The target was a bacterial DSBA-like thioredoxin domain-containing protein.

Target sequence: MTTEGKTSKVKPQLRLTLFTDYICPFCYIGDLRLQQLRQEYDVLVNFRFIEIHPETPVQGTTVDTLNYSDEKWQDMMDGLMEKAEEEGVELAPVHQLANSHQALLLAEAVKKEGREIFYRLNQTLYEEYFVAGRNIGDVEVLKNIAEASGASDEVVNRAWTDPEVEYTLKMNMQMAVKAGVTGTPTFFIGQQHLTGAVSLTSLQQAAEITVS

Starting nanobody, numbered sequentially along the chain: QVQLQESGGGLVQAGGSLRLSCTTSGFDSYALYQSWFRQAPGEEREFVGEILIGSDVTRYADSVKGRFTISRDNAKNTFYLQMNSLKTEDTAVYYCARLVMGIQGFTFRYEYDPWGQGTQVTVSS

In silico complex, binder last:
């Protein structure tokens, strides 16, 4: 058996755009599946962070404010937990809805630190919120996450003081509206529009079409 | 919270021209179109035309194509409806409205919100 193509082969590059918000549990599933896709492709993600519940108080609220019936909510959570199990993650019960504003600003600013620091931050935000049950609307929680991820104090401070970061979030939402986005997460991969926590197979199929 | 205010309505003779203004207050990154509608007495509200927010792309109802033009002045946060070659059947209350994305849970839908109060246009023969 030869080892050709395994040690010297560069993974095909895949560029995609992702509309996403850290408070969306289906966005976390989508992110986990993108991590699997990176085993096959050099995935370059244009993260377009959007704030889907800006009305949430700074201290957060409960998921009751999403106005789903108890039955519908339970059906959604059952499906979510099944998807999380497929990805090998055990989620905390989803009872709280954080204000994501400061977390989204932080993630946007940390892109300047490079892919390794940004991906650590991105993963830690999801894990702290959905696995550890921490309030990612809390600035002290966010500072701890940023430090653990290797982000500099300068970039962290810039996240919350530079109006260009705030403006970028606003433009991302406008772009989502113009693109006809109907929910989070939404992936744009080549000419494919994939809405929701789509399967890894769906992501692989869209990638294959786009790269070939 | 975005608010819309129309102005510029009035009485005009058939064949004349009139320009309506729609002044917006506030920024709303959720908006897709700035639109004009009209409603004649005893009739349903009718689409007139719209402009894609952030561009010059416009479209118009067939009944007004070639006679009406939508434009904007971003410095004044104002959208205009220029109405030329007016006909008596153009008599109506004219409204501006925004097509915006509403969010429910993790899904989105698009609806017209808000609406202006309306401005009367009367075309006499």
């Amino acid at each position: 058996m030869t080892t050709e193509g395994k040690t010297s082969k560069v993974k095909p590059q895949l560029r995609l755009t992702l509309f996403t918000d850290y408070i969306c549990p289906f966005c976390y599933i989508g992110d986990l599946r993108l991590q699997q896709l990176r085993q096959e492709y050099d995935v370059l993600v244009n993260f377009r962070f959007i704030e889907i519940h800006p009305e949430t108080p700074v201290q957060g609220t409960t998921v009751d404010t999403l106005n789903y019936s108890d039955e519908k909510w339970q059906d959604m959570m059952d499906g979510l937990m099944e998807k999380a199990e497929e990805e090998g993650v055990e989620l905390a019960p989803v009872h709280q809805l954080a204000n994501s504003h400061q977390a989204l600003l932080l993630a946007e600013a940390v892109k300047k630190e490079g892919r390794e620091i940004f991906y650590r931050l991105n993963q830690t935000l999801y894990e702290e919120y959905f696995v550890a049950g921490r309030n990612i609307g809390d600035v002290e929680v966010l500072k701890n996450i940023a430090e653990a991820s290797g982000a500099s104090d300068e970039v962290v401070n810039r996240a919350w003081t530079d109006p260009e970061v705030e403006y970028t979030l606003k433009m991302n939402m406008q772009m989502a509206v113009k693109a006809g986005v109907t929910g989070t997460p939404t992936f744009f991969i080549g000419q494919q529009h994939l809405t929701g926590a789509v399967s890894l197979t769906s992501l692989q199929q869209a990638a294959e079409i786009t790269v070939s | 919270q975005v608010q819309l205010q129309e102005s510029g309505g009035g009485l005009v003779q058939a064949g004349g021209s009139l320009r309506l203004s729609c002044t917006t207050s506030g920024f709303d990154s959720y908006a897709l179109y700035q639109s004009w509608f009209r409603q004649a007495p005893g009739e349903e509200r009718e689409f007139v035309g719209e402009i894609l927010i952030g561009s010059d792309v416009t479209r118009y109802a067939d009944s007004v194509k070639g006679r009406f033009t939508i434009s904007r002045d971003n410095a004044k946060n104002t959208f205009y409806l220029q109405m030329n070659s007016l006909k008596t059947e153009d008599t109506a209350v004219y409204y501006c409205a925004r097509l915006v994305m509403g969010i429910q849970g993790f899904t989105f839908r698009y609806e017209y919100d808000p609406w202006g109060q309306g401005t009367q246009v009367t075309v006499s023969s």

All structures and effects were computed predictions, and none was confirmed by experiment.

## Mutant 1: F108Y

F108Y added a hydroxyl to binder F108, a CDR3 residue that lay against target I50, I52, V181, T182 and G183 and shared a backbone hydrogen bond with T182. Judged against the starting sequence, the initial working design, the mutant's predicted hold was far looser. No reliable binding mode emerged, perhaps because this largely nonpolar site could not accommodate a hydroxyl.

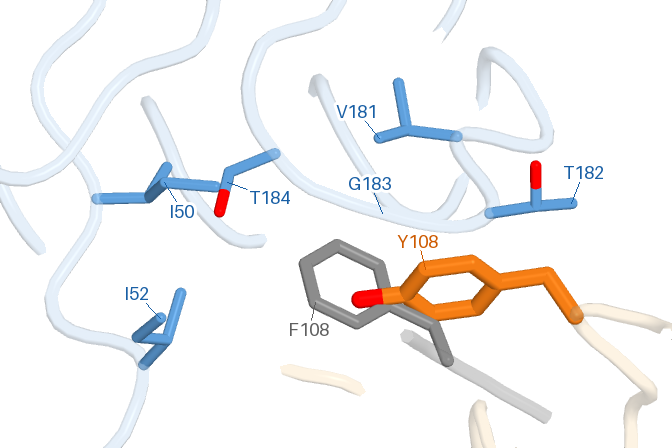
F108Y overlaid on the earlier pose, with the old side chain gray, the new one orange and target I50, I52 and V181 to T184 blue. In every panel, a dashed line is a polar contact in that particular model; some don't hold up in repeat predictions, and the text doesn't count them.

## Mutant 2: F106M

In CDR3, F106M replaced a residue that contacted target C24, P25, F26, L66 and M76 and hydrogen-bonded to T184, backbone to backbone. This edit sent predicted binding far below that of the working design. The mutant could not be placed with confidence, suggesting that flexible methionine was a poor substitute for a flat ring.

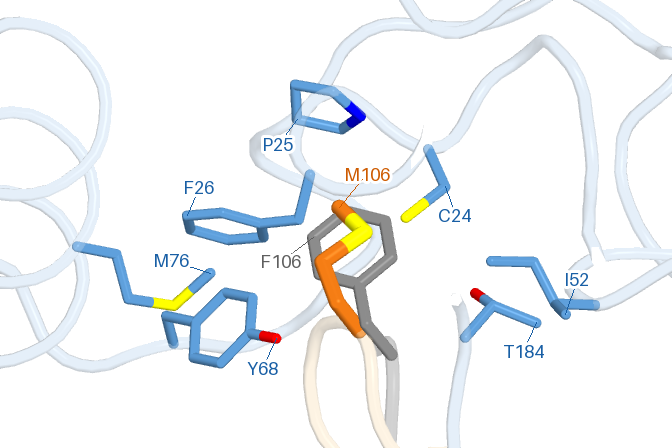
F106M among target C24, P25, F26, M76 and T184.

## Mutant 3: G105E

G105E gave an acidic side chain to a CDR3 glycine whose backbone hydrogen-bonded to target H53. Against the working design, the mutant lost heavily on predicted affinity. Its position was uncertain; the loop may have needed glycine's small size or backbone freedom.

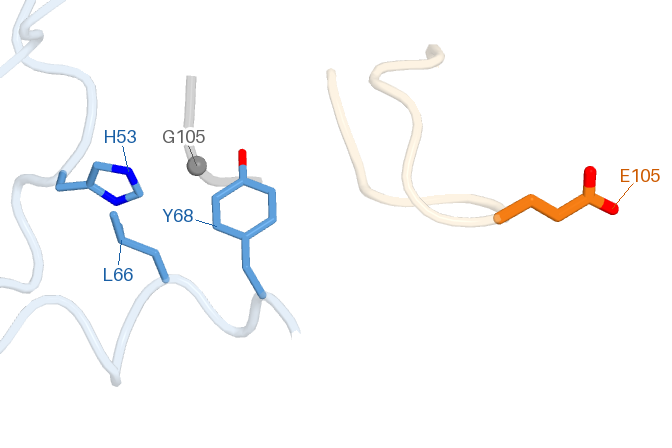
G105E overlaid on the earlier pose, near target H53, L66 and Y68.

## Mutant 4: F108N

F108N substituted a small amide for the binder ring lying between target I50, I52 and V181 to G183. With F108N, the binder's modelled hold loosened sharply. No dependable contacts could be assigned, and asparagine was probably too short and polar for the site.

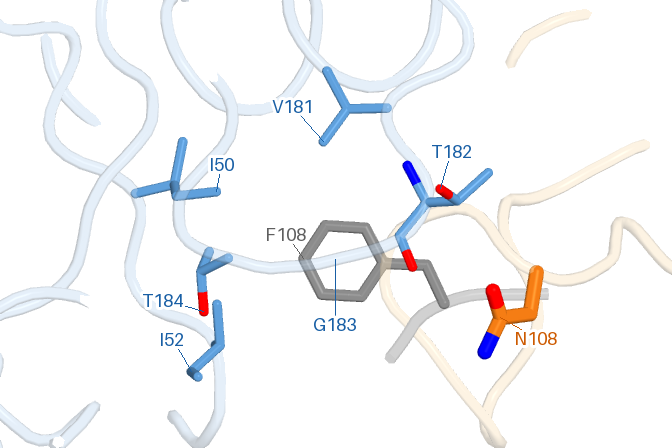
F108N overlaid on the earlier pose, beside target I50, I52 and V181 to T184.

## Mutant 5: F108T

F108T exchanged the same ring, next to target I50 and I52, for a short, branched alcohol. Compared with the working design, the mutant was predicted to bind far more weakly. The complex was again poorly defined, plausibly because threonine supplied little of the lost nonpolar surface.

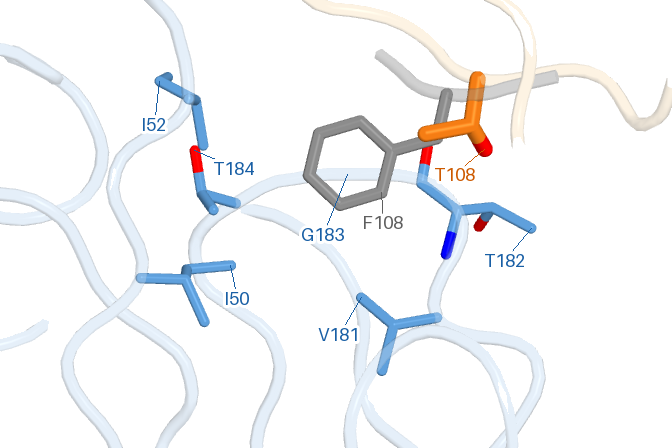
F108T overlaid on the earlier pose, with target I50, I52 and V181 to T184.

## Mutant 6: F108L

F108L placed an aliphatic side chain where the binder's phenylalanine had met target I50, I52 and V181. Judged against the working design, the computed hold was looser. The drop was smaller than for the other substitutions here, although the pose remained uncertain. Hydrophobicity alone appeared to replace only part of the ring's contribution.

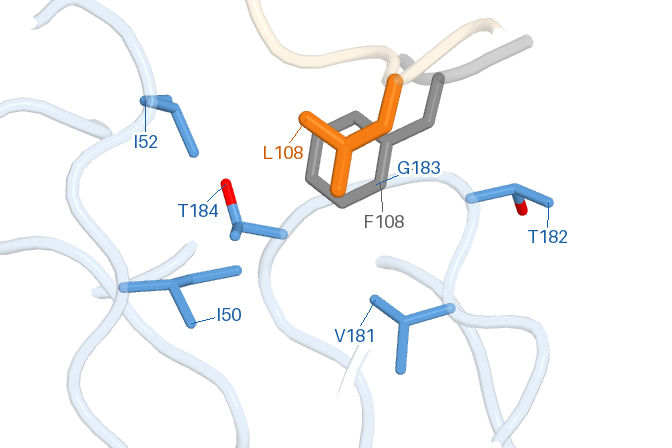
F108L beside target I50, I52 and V181 to T184.

## Mutant 7: L32I

L32I moved the branch point of a CDR1 side chain that touched target V177. The edit raised predicted binding far above that of the working design and was carried forward. I32 contacted both M173 and V177 on a target helix, while binder Y33 gained packing against V177 and binder L52 against K170. The altered shape probably seated neighboring residues better along that helix.

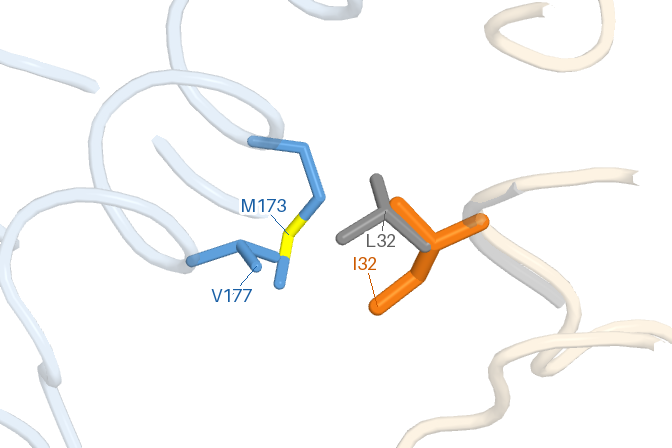
L32I near target M173 and V177, with the old binder overlaid on the new pose.

## Mutant 8: Y33W

Y33W enlarged a CDR1 residue that hydrogen-bonded to target Q174 and rested on V177. Against the working design, now carrying L32I, the mutant lost by a wide margin on expected affinity. W33 made no stable target contact, and binder L52 lost its contact with target K170. The bulkier ring, lacking tyrosine's hydroxyl, likely disturbed the fit along the helix.

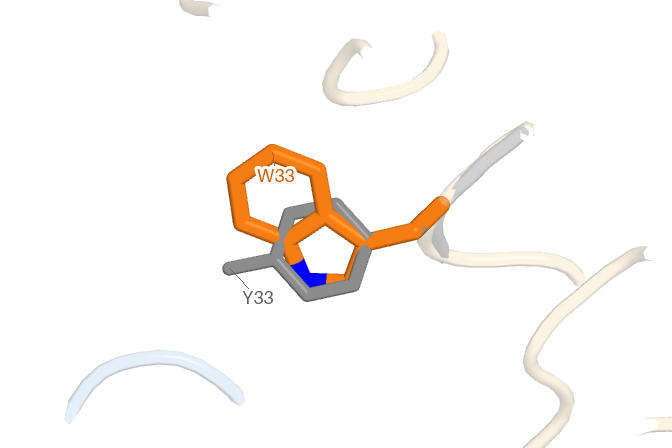
Y33W, with the old binder overlaid on the new pose and no target residue near enough to show.

## Mutant 9: F106I

F106I put a branched side chain in place of the binder ring then contacting target C24, P25, F26, I52 and M76. With F106I, the predicted hold loosened greatly. No trustworthy pose was obtained. As with methionine, nonpolar character without the aromatic shape seemed insufficient.

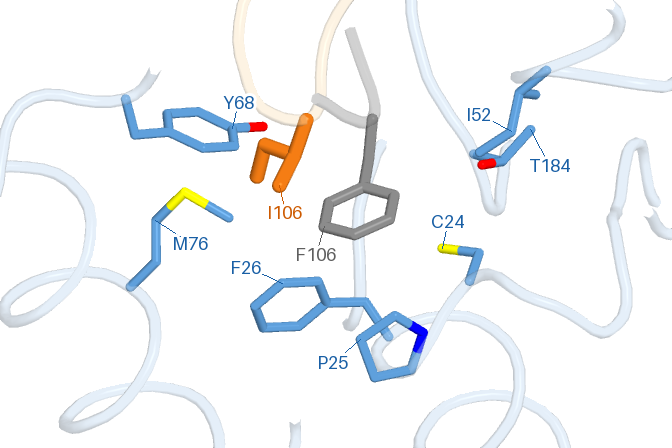
F106I among target C24, P25, F26, I52 and M76.

## Mutant 10: G54W

G54W introduced a large ring at a CDR2 glycine that only grazed target K170. Relative to the working design, the mutant was computed to bind more weakly. W54 reached target Y167 and K170, but binder Y30, Y33 and L52 lost their packing against target E55, V177 and K170, respectively. The added bulk may have displaced contacts worth more than those it made.

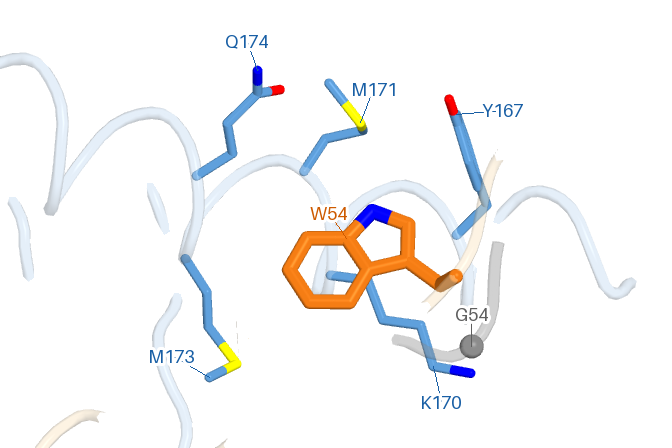
G54W beside target Y167, K170, M171, M173 and Q174.

## Mutant 11: S29P

S29P placed proline at a CDR1 serine that lay against target P54. This edit lifted predicted binding above that of the working design and was retained. P29 touched both P54 and E55, although binder M101 lost contact with target M173. Proline may have stiffened CDR1 while presenting more surface to the target loop.

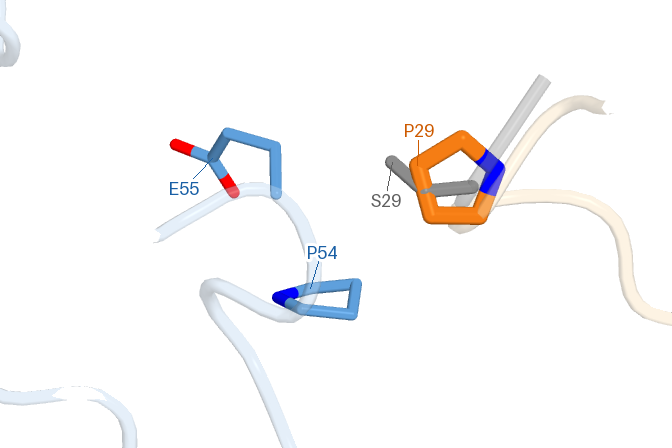
S29P beside target P54 and E55.

## Mutant 12: E111Q

E111Q removed the charge from a CDR3 residue with no persistent target contact. Against the working design, now carrying L32I and S29P, the mutant roughly tied on predicted affinity and was not kept. Q111 also made no lasting contact, so the charge probably mattered little.

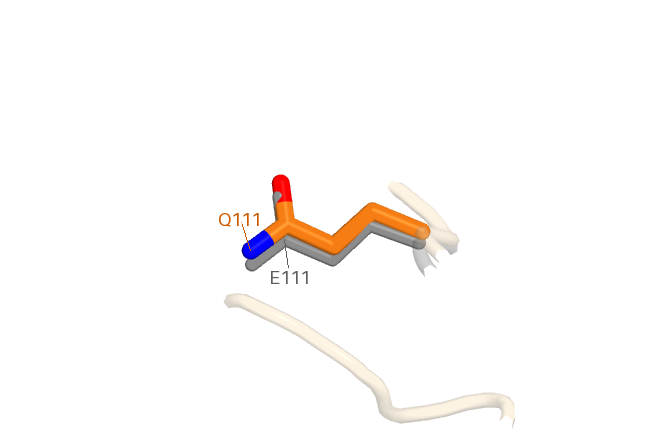
E111Q, with no target residue near enough to show.

## Mutant 13: Q104F

Q104F replaced a CDR3 glutamine that leaned on target Y68 and hydrogen-bonded to it through the binder backbone. With Q104F, the modelled hold loosened. F104 contacted target N67 and Y68, but the hydrogen bond was absent, possibly because accommodating the ring shifted the loop.

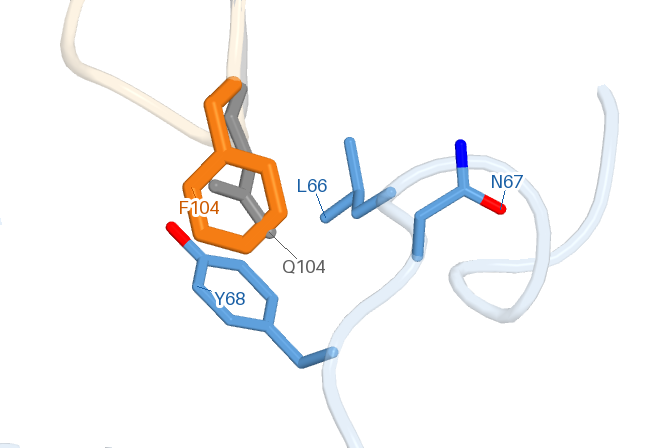
Q104F near target L66, N67 and Y68.

## Mutant 14: F106N

F106N set a polar amide where the binder's ring had met target C24, P25, F26, L66 and M76. Compared with the working design, the mutant was expected to bind far more weakly. Its placement was unreliable, consistent with a need for a large nonpolar ring here.

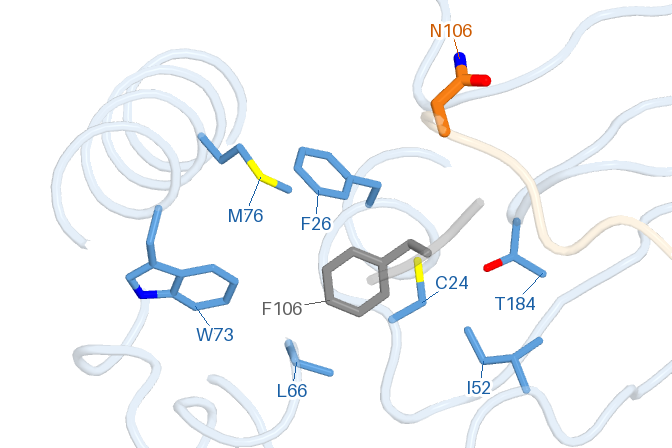
F106N overlaid on the earlier pose, among target C24, F26, L66, W73 and M76.

## Mutant 15: S55T

S55T added a methyl group to a CDR2 serine that touched target Y167. Judged against the working design, the mutant's predicted hold was firmer, and the edit was kept. T55 contacted target Y167 and K170, while binder Y30 lost a hydrogen bond to target E55. The extra packing on the helix presumably outweighed that loss.

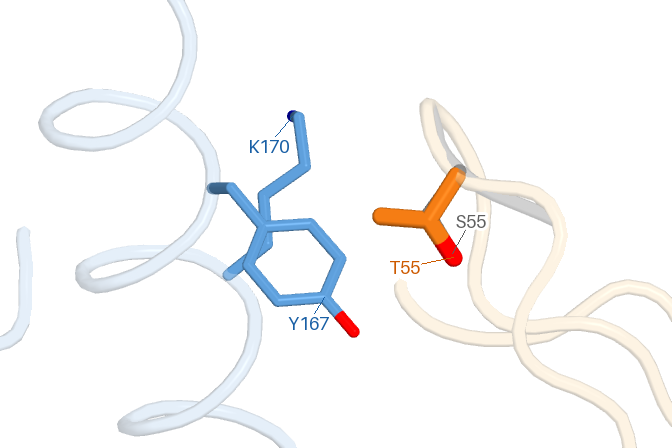
S55T beside target Y167 and K170.

## Final design and target preferences

The best design combined L32I, S29P and S55T. It had a confidently modelled interface and was predicted to bind far better than the start.

Final sequence: QVQLQESGGGLVQAGGSLRLSCTTSGFDPYAIYQSWFRQAPGEEREFVGEILIGTDVTRYADSVKGRFTISRDNAKNTFYLQMNSLKTEDTAVYYCARLVMGIQGFTFRYEYDPWGQGTQVTVSS

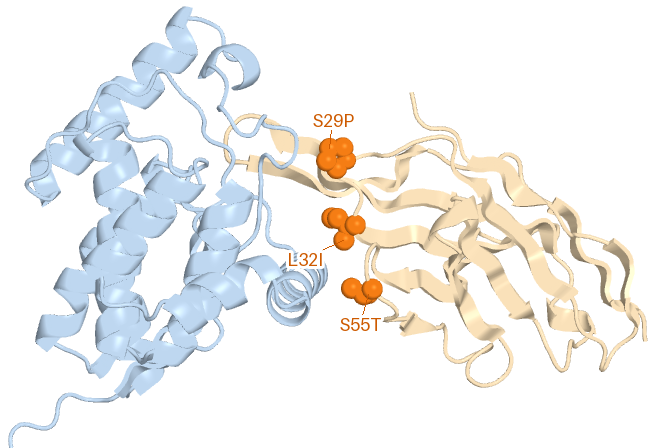
The final complex, with the target pale blue, the binder pale orange and side chains differing from the start as orange spheres.

The predictions favored a binder anchored by two CDR3 phenylalanines: F106 against target C24, P25, F26 and M76, and F108 against I50, I52 and V181 to G183, with backbone hydrogen bonds to T184 and T182, respectively. Every replacement tried at either position was unfavorable, even the hydrophobic ones. Nearby, glycine was preferred to glutamate at binder position 105, and glutamine to phenylalanine at 104.

Along the target helix from Y167 to V177, the predictions favored compact, β-branched I32 and T55 on the binder, together with Y33 hydrogen-bonded to target Q174. Binder P29 suited the target loop at P54 and E55. Tryptophan at binder position 33 or 54 was best avoided, since each came at the expense of existing contacts.